Side-chain changes in an antibody Fv against alpha-tectorin

The target was a domain of chicken alpha-tectorin (UniProt Q9YH85), with this sequence: ASCIVSGYGHYLTFDGFSFDFQSSCALVLCTTIHGACERSDTFPTFTVTVTAKNEDRDTSLACVVKQVEVEVFNYYIVIHRAYKYTVMINNERLYLPLKLGQGKVNIFAFGFHIVVETDFGLKVVYDWKTFLSVTIPRSFQNLTYGLCGRYNGNPDDDLVAAGGTPRFGVTDFVQSWAKRDTFCR

The site lay across several strands and their neighbouring loops, mixing aromatic side chains with charged ones. The binder started as this antibody Fv: VH: QVQLVQSGAEVKKPGSSVKVSCKASGYTFSSYWMSWVRQAPGQGLEWIGGIIPELGYTTYNAKFQGRVTITVDKSTTTAYMELSSLRSEDTAVYFCAREPSREYGYGMDVWGQGTTVTVSS VL: DIQMTQSPSSLSASVGDRVTITCKASQSIDSYLAWYQQKPGKAPKFLIYAASSLQSGVPDRFSGSGSGTDFTLTISSLQPEDFATYFCQQLFDWPYTFGQGTKLEIK

Backbone model:
């Protein structure tokens, strides 16, 4: 299943629920880590975080995907639109293509997109501008949280806040998945 | 063996549409970017757009935005390019071409044979 | 859009000659450049990727060099089958763009 972020703050969850929200915060799209005690010995753990920015261009208010972060295995991968065809991995900037851990993570160009693939089926595709997709295999059903929802076939429960509480609306939901920036909007 | 086989030549009137097919075989269709490129008589090559087959995500050259639609049918491993509101300057040979998604490939390594589209009244 | 300008637009040469074709990008494209050969009535044939790497099955008389904005395709000893039109293409950003082509003719 795929979760999609597209221009103007459009989100489509794994279960097909769509919503709109514009934020400059780093937001957790998809994570297998929920709460301090989440065990990882049965399934690989990962987190995908997106940061958007309003880009004041000539003709329109545009919401671009500025940065994508992928945490998986012992790698912290930062993809920033300003540094095309490079990534930061554990604070070192590297040029594509990359094969990490003898194929556990592959990072490469696919046309003009960047792709991050893992050996367990996580696939992140980013066009350096407005399109980002996160694809996970069916084995992650009921194992994921974040803005991409629960992946359980029920779009009605996709808006679960980071603390596990029922949704109170899109704004509260999105803000509950905000990461790091206490002063972001 | 890797092949891209395109549909046959078309003669069209101005204002109509054309849909060219590109049947892929010999490789995992969804793992390669697919592009469409055209060449007017005596002219160079012009990129029209492309598609990520697995996602159905398309990107178009702005010159063709609004007139072109690129699609795929994964079950038949076939890509399609439809160009509408045809004009005489759209007369060209239209090619499909795949681009490797591997870390080493930076180009269109396999091309279809081309489909001649002639637009005349 | 990134403009790709090839020089010369046409070239006459004899079998055995060394020929050089250049391609200039309007901005840096790093090494995201490919070279293609096209014979009349045929689809382009992929020759060189990443500016300097030879595609499998391409004779080693072909070589590519350059990075940034200036790129060169060299054929070290021209053969009869090499008379064709040659195109460069940048793959750094969309839209992908091609040079206008260099037609290599027999003298």
């Amino acid at each position: 299943a795929s979760c999609i972020v597209s221009g103007y703050g459009h989100y489509l969850t794994f279960d097909g629920f769509s919503f709109d929200f514009q934020s400059s915060c780093a937001l957790v799209l998809c994570t297998t880590i929920h709460g301090a005690c989440e065990r990882s010995d049965t399934f690989p753990t990962f987190t995908v975080t997106v940061t958007a920015k309003n880009e004041d261009r000539d003709t329109s208010l545009a919401c671009v995907v500025k940065q994508v972060e992928v945490e998986v295995f012992n790698y912290y991968i930062v993809i920033h639109r300003a540094y095309k065809y490079t990534v930061m991995i554990n604070n070192e900037r590297l040029y594509l293509p990359l094969k990490l851990g003898q194929g556990k993570v592959n990072i490469f160009a696919f046309g003009f997109h960047i792709v991050v693939e893992t050996d367990f089926g996580l696939k992140v595709v980013y066009d350096w501008k407005t399109f980002l997709s996160v694809t996970i295999p069916r084995s992650f059903q009921n194992l994921t949280y974040g803005l991409c929802g629960r992946y359980n076939g029920n779009p009605d429960d996709d808006l679960v806040a980071a603390g596990g509480t029922p949704r109170f609306g899109v704004t509260d939901f999105v803000q509950s998945w905000a990461k790091r920036d206490t002063f972001c909007r | 063996q890797v092949q891209l086989v395109q549909s046959g030549a078309e003669v069209k009137k101005p204002g109509s549409s054309v849909k060219v097919s590109c049947k892929a075989s010999g490789y995992t269709f969804s793992s390669y970017w697919m592009s469409w490129v055209r060449q007017a008589p005596g002219q160079g090559l012009e990129w029209i757009g492309g598609i990520i087959p697995e996602l159905g995500y398309t990107t178009y050259n702005a010159k063709f935005q609004g007139r072109v639609t690129i699609t795929v049918d994964k079950s038949t491993t076939t890509a399609y390019m439809e160009l509408s509101s045809l004009r005489s300057e759209d007369t060209a040979v239209y090619f499909c071409a795949r681009e490797p998604s591997r870390e080493y490939g930076y180009g269109m390594d396999v091309w279809g044979q081309g489909t001649t589209v002639t637009v005349s009244s | 859009d990134i403009q790709m300008t090839q020089s010369p637009s046409s070239l006459s040469a004899s079998v055995g000659d060394r020929v050089t074709i250049t391609c200039k990008a309007s901005q840096s494209i790093d090494s995201y450049l490919a070279w293609y050969q096209q014979k009349p009535g045929k689809a382009p044939k992929f020759l060189i990727y990443a500016a300097s790497s030879l595609q499998s099955g391409v004779p080693d008389r072909f070589s590519g060099s350059g990075s940034g904005t200036d790129f060169t395709l060299t054929i070290s000893s021209l053969q009869p089958e090499d008379f064709a039109t040659y195109f460069c293409q940048q793959l750094f950003d969309w839209p992908y763009t091609f040079g206008q082509g260099t037609k290599l003719e027999i003298k």

Binder residues carry H: for the heavy chain or L: for the light chain, and target residues have no prefix. Numbering runs sequentially along each chain and follows no antibody scheme. All structures and outcomes here were predicted by a model, and none was measured in an experiment.

Our model estimated that H:G105E, in CDR-H3, probably diminished binding. Neither the starting design nor this variant could be placed reliably on the target, so no contacts could explain the effect of the added acid. The starting design remained the running best.

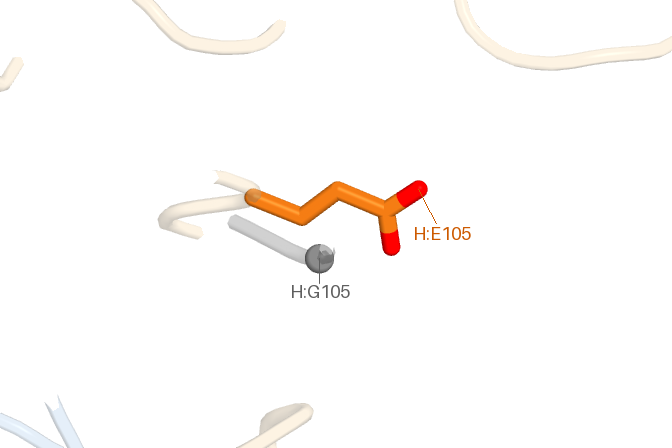
H:G105E, with the old side chain gray and the new one orange; target residues, blue in the close-ups, are too distant to be drawn here. Here and below, any dashes link polar atoms that lie close in one sampled model; the description keeps to bonds found in a majority of the models.

The H:G105P variant was a keeper, predicted to bind the target better. The Fv now took up a well-defined position, with the proline resting against the target's Y85. Glycine leaves a loop flexible, whereas proline restricts the backbone and offers a small nonpolar ring to an aromatic neighbour. Either property may have helped, and this variant became the running best.

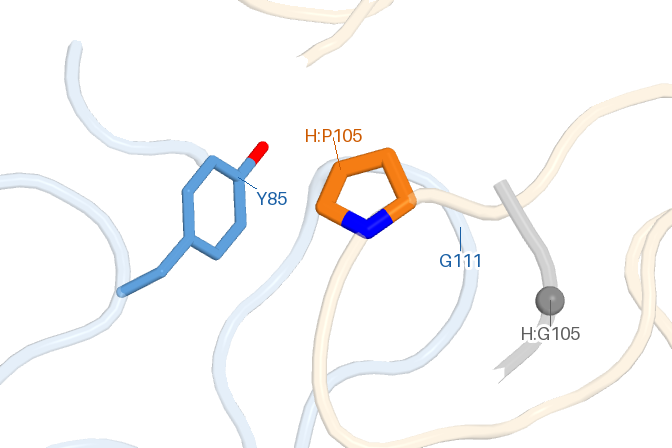
H:G105P beside target Y85 and G111, with the old binder laid onto the new pose.

The L:Y32S change, in CDR-L1, seemed to hurt predicted binding. The tyrosine had packed against Y85, and the serine formed a hydrogen bond to it instead. CDR-H2 gained contacts with K123, V125 and S133, while L:W94 lost hydrogen bonds to D127 and K129. The new polar contact apparently did not make up for the ring, so the tyrosine stayed.

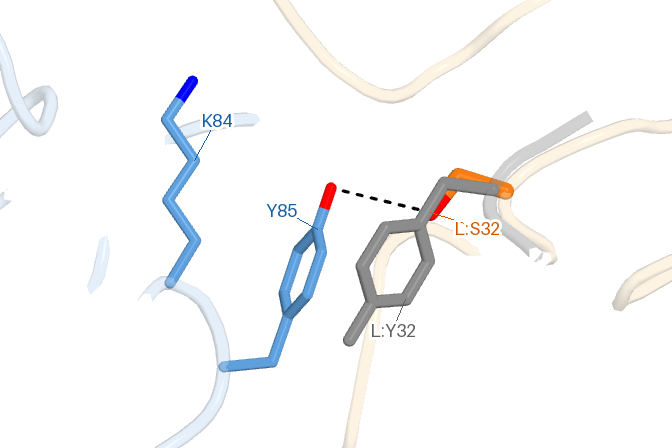
L:Y32S with target K84 and Y85.

As for H:L55A, in CDR-H2, the binder ended up binding far worse in the model. The leucine had only grazed V125, yet with alanine the Fv had no dependable placement. So slight a contact did not explain the loss, although the leucine may have supported the shape of its own loop. It was retained.

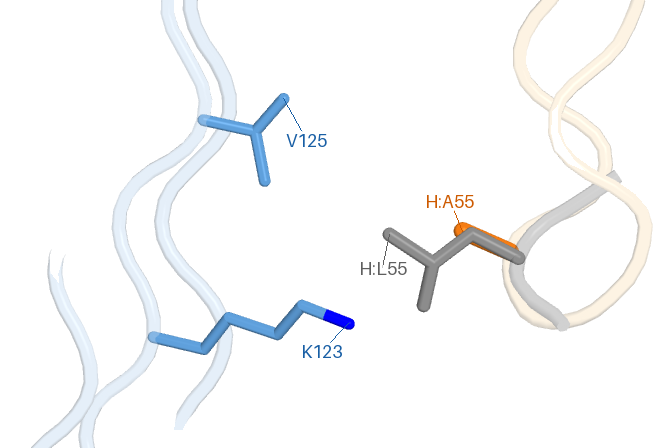
H:L55A with target K123 and V125.

The prediction was that H:E99D, in CDR-H3, greatly weakened binding. The glutamate had just reached G111, and the aspartate variant gave no reliable complex. Aspartate keeps the charge but is one methylene shorter, which suggested that reach or geometry mattered here. The change was dropped.

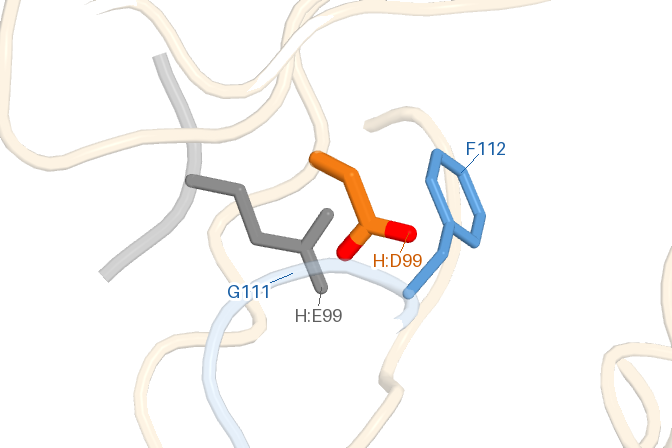
H:E99D with target G111 and F112.

Our model estimated that H:E99T sharply diminished binding. Threonine, short, branched and neutral, likewise left the Fv without a settled position. The glutamate's light touch on G111 explained neither result, so a role in organising the base of CDR-H3 was plausible but unproven. The running best kept H:E99.

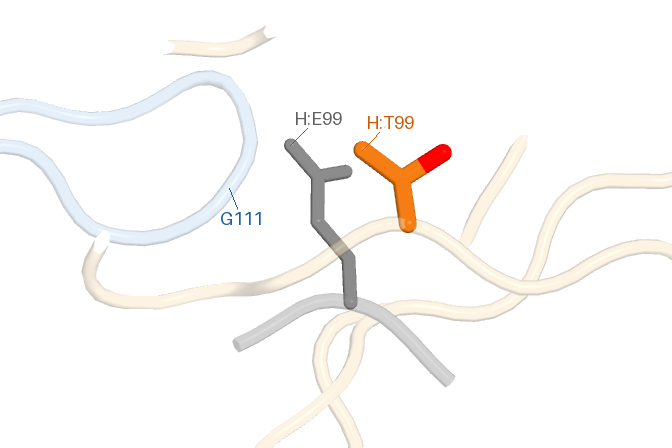
H:E99T with target G111.

The H:S101G + H:E103Q variant was predicted to bind far better and became the running best. In CDR-H3, the serine had hydrogen-bonded to the backbone of A109 and packed against F110, whereas the glycine only brushed both. The glutamine kept the glutamate's contact with P97 and added a backbone-to-backbone hydrogen bond with A109. Elsewhere, H:E54 gained a salt bridge to K123 and H:Y57 engaged V125 and S133, while L:W94 lost a hydrogen bond to D127.

Glycine may have let the loop settle along the target strand, and a neutral amide may have suited nonpolar P97 better than an acid. Neither change was tested alone, so the credit belonged to the pair.

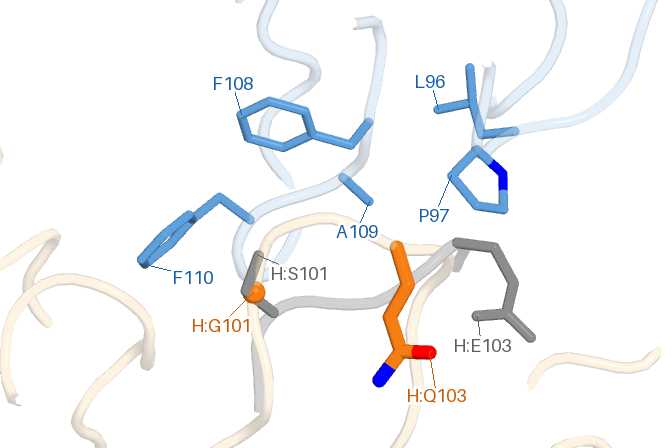
H:S101G + H:E103Q with target L96, P97, F108, A109 and F110.

The H:W33L change, in CDR-H1, seemed to hurt in the model. The tryptophan had lain against F110, G111, F112 and H113, but leucine made only glancing contact with the first two. H:P53 also lost F110, H:Y57 lost S133, and H:E54 came close to the like-charged E117. Hydrophobicity alone appeared insufficient to cover this turn, and the variant was set aside.

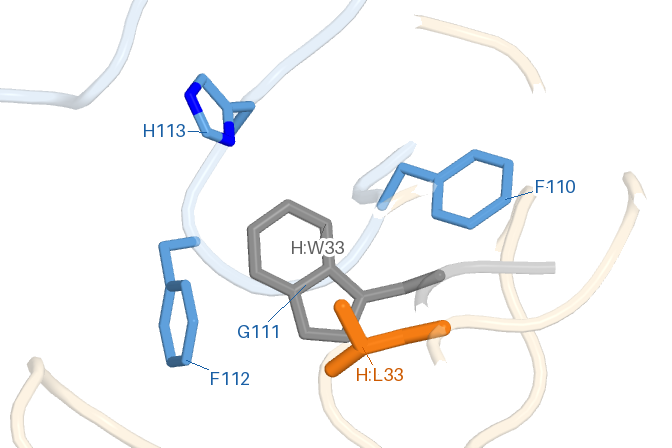
H:W33L with target F110, G111, F112 and H113.

As for H:G101S + H:Q103P, predicted binding ended up far worse. The running best had contacted P97, A109 and F110 through these positions, but this variant could not be positioned with confidence. Serine had been compatible with a defined complex earlier, making proline the likelier cause of that. It lacks a backbone NH and may have disrupted the pairing with A109, though its effect was not isolated. Neither change was kept.

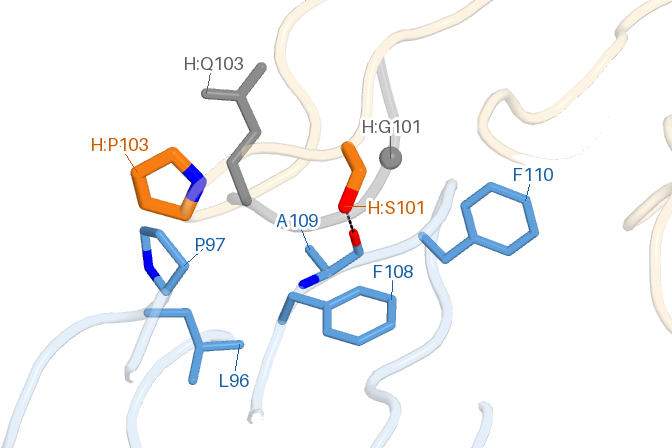
H:G101S + H:Q103P near target L96, P97 and F108 to F110, with the old binder laid onto the new pose.

H:W33Q was expected to weaken binding. Where tryptophan had covered F110 through H113, glutamine merely skimmed F110, G111 and F112. H:Y57 reached H113 and H:R102 reached F110, but H:P53 lost its packing on F110 and H:Y57 its hold on V125 and hydrogen bond to S133. A flexible polar side chain seemed a poor substitute for a flat ring, and the running best stood.

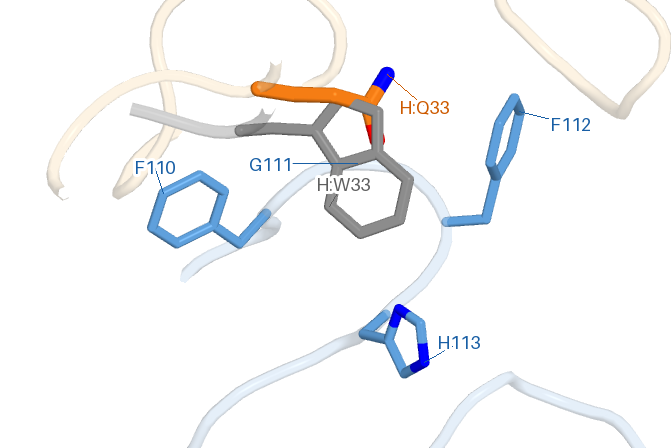
H:W33Q with target F110, G111, F112 and H113.

Our model estimated that H:P105F greatly diminished binding. The proline had nestled against Y85 and A109, and with phenylalanine no trustworthy complex emerged. Taken with the glycine and glutamate results, this suggested that the position needed proline's compact shape or backbone restraint more than extra nonpolar surface. Proline was carried forward.

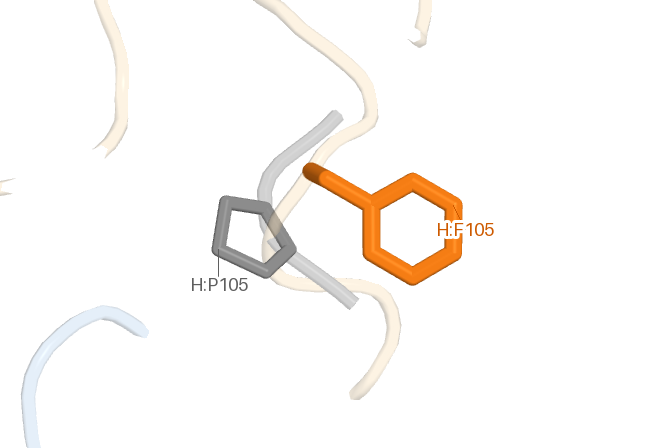
H:P105F, with the old binder laid onto the new pose and no target residue near enough to draw.

The H:W33F variant was a keeper, with better computed binding. Phenylalanine preserved the tryptophan's packing on F110 through H113. H:Y57 gained a hydrogen bond to S2 and L:W94 gained hydrogen bonds to D127, although L:F92 stopped packing against Y85. Since leucine and glutamine had both fared worse, an aromatic face appeared important, and the smaller ring may have let neighbouring loops fit more closely. This became the running best.

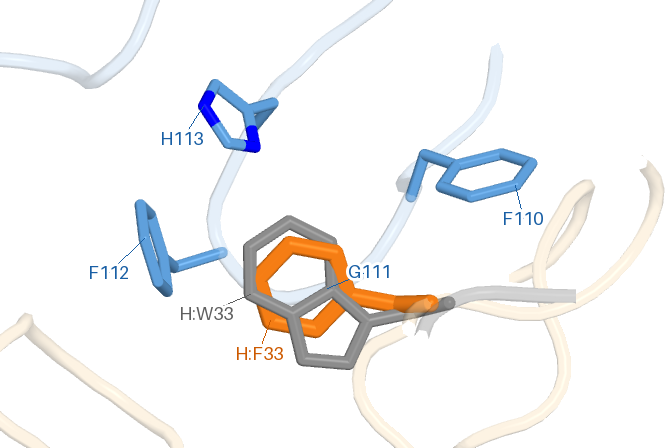
H:W33F with target F110, G111, F112 and H113.

The L:W94Y + L:P95Q changes, in CDR-L3, seemed to hurt modelled binding. The tryptophan had packed against F112, D127 and K129 and hydrogen-bonded to the latter two. Tyrosine held on to F112 and K129 but lost D127, while the glutamine traded the proline's faint contact with K129 for one with F112. The salt bridge from H:E54 to K123 also disappeared. Either losing D127 or loosening the loop could have been responsible, and both changes were dropped.

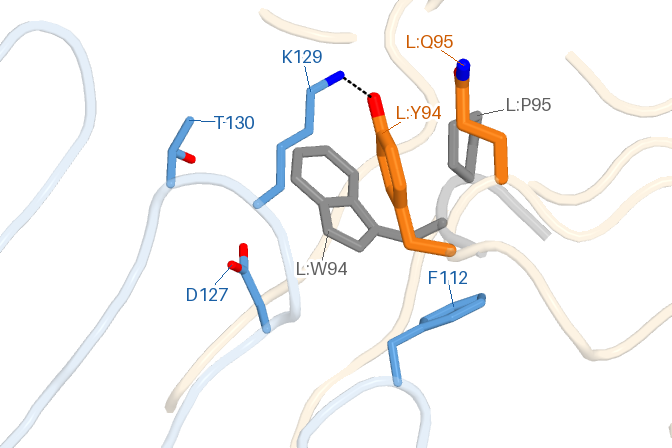
L:W94Y + L:P95Q with target F112, D127, K129 and T130.

As for L:W94K, the binder was predicted to bind about as well as before. Lysine still packed against F112, gave up K129, and replaced the hydrogen bonds to D127 with a salt bridge. Packing elsewhere showed both gains and losses. The charge pair plausibly offset the missing ring, but with no net gain the tryptophan stayed.

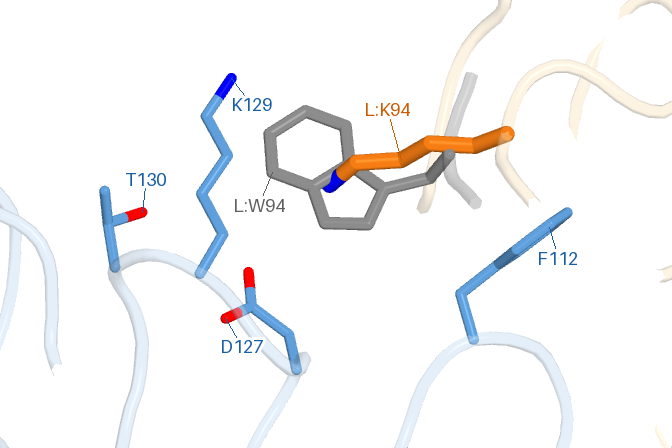
L:W94K with target F112, D127, K129 and T130.

The best design overall carried H:W33F + H:S101G + H:E103Q + H:G105P. It had a confidently modelled interface and was predicted to bind far better than the start. Its sequence was: VH: QVQLVQSGAEVKKPGSSVKVSCKASGYTFSSYFMSWVRQAPGQGLEWIGGIIPELGYTTYNAKFQGRVTITVDKSTTTAYMELSSLRSEDTAVYFCAREPGRQYPYGMDVWGQGTTVTVSS VL: DIQMTQSPSSLSASVGDRVTITCKASQSIDSYLAWYQQKPGKAPKFLIYAASSLQSGVPDRFSGSGSGTDFTLTISSLQPEDFATYFCQQLFDWPYTFGQGTKLEIK

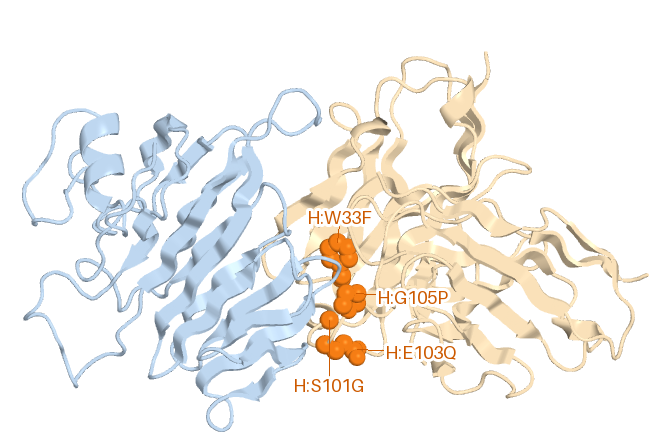
The whole final complex, with the target pale blue, the binder pale orange and the side chains that differ from the start as orange spheres.

Against this target, the predictions favored aromatic cover for the turn from F110 to H113, with phenylalanine the best residue tried at H:33, and H:W47 and L:Y96 also meeting F112. In CDR-H3 they favored glycine at H:101 together with glutamine at H:103, a backbone able to pair with A109, and proline at H:105. That proline and the ring of L:Y32 both lay against Y85. At L:94, a side chain reaching both F112 and D127 served, whether tryptophan or lysine. Complementary charges completed the modelled interface, though they were never varied: H:E54 with K123, H:R102 with E117, and L:D93 with K84 and K129.

The predictions disfavored leucine or glutamine at H:33, serine at L:32, any tested alternative to proline at H:105, and the paired changes that put proline at H:103 or removed it from L:95. They also strongly disfavored shortening H:L55 or H:E99, even though those residues had made only slight contact with the target when tested.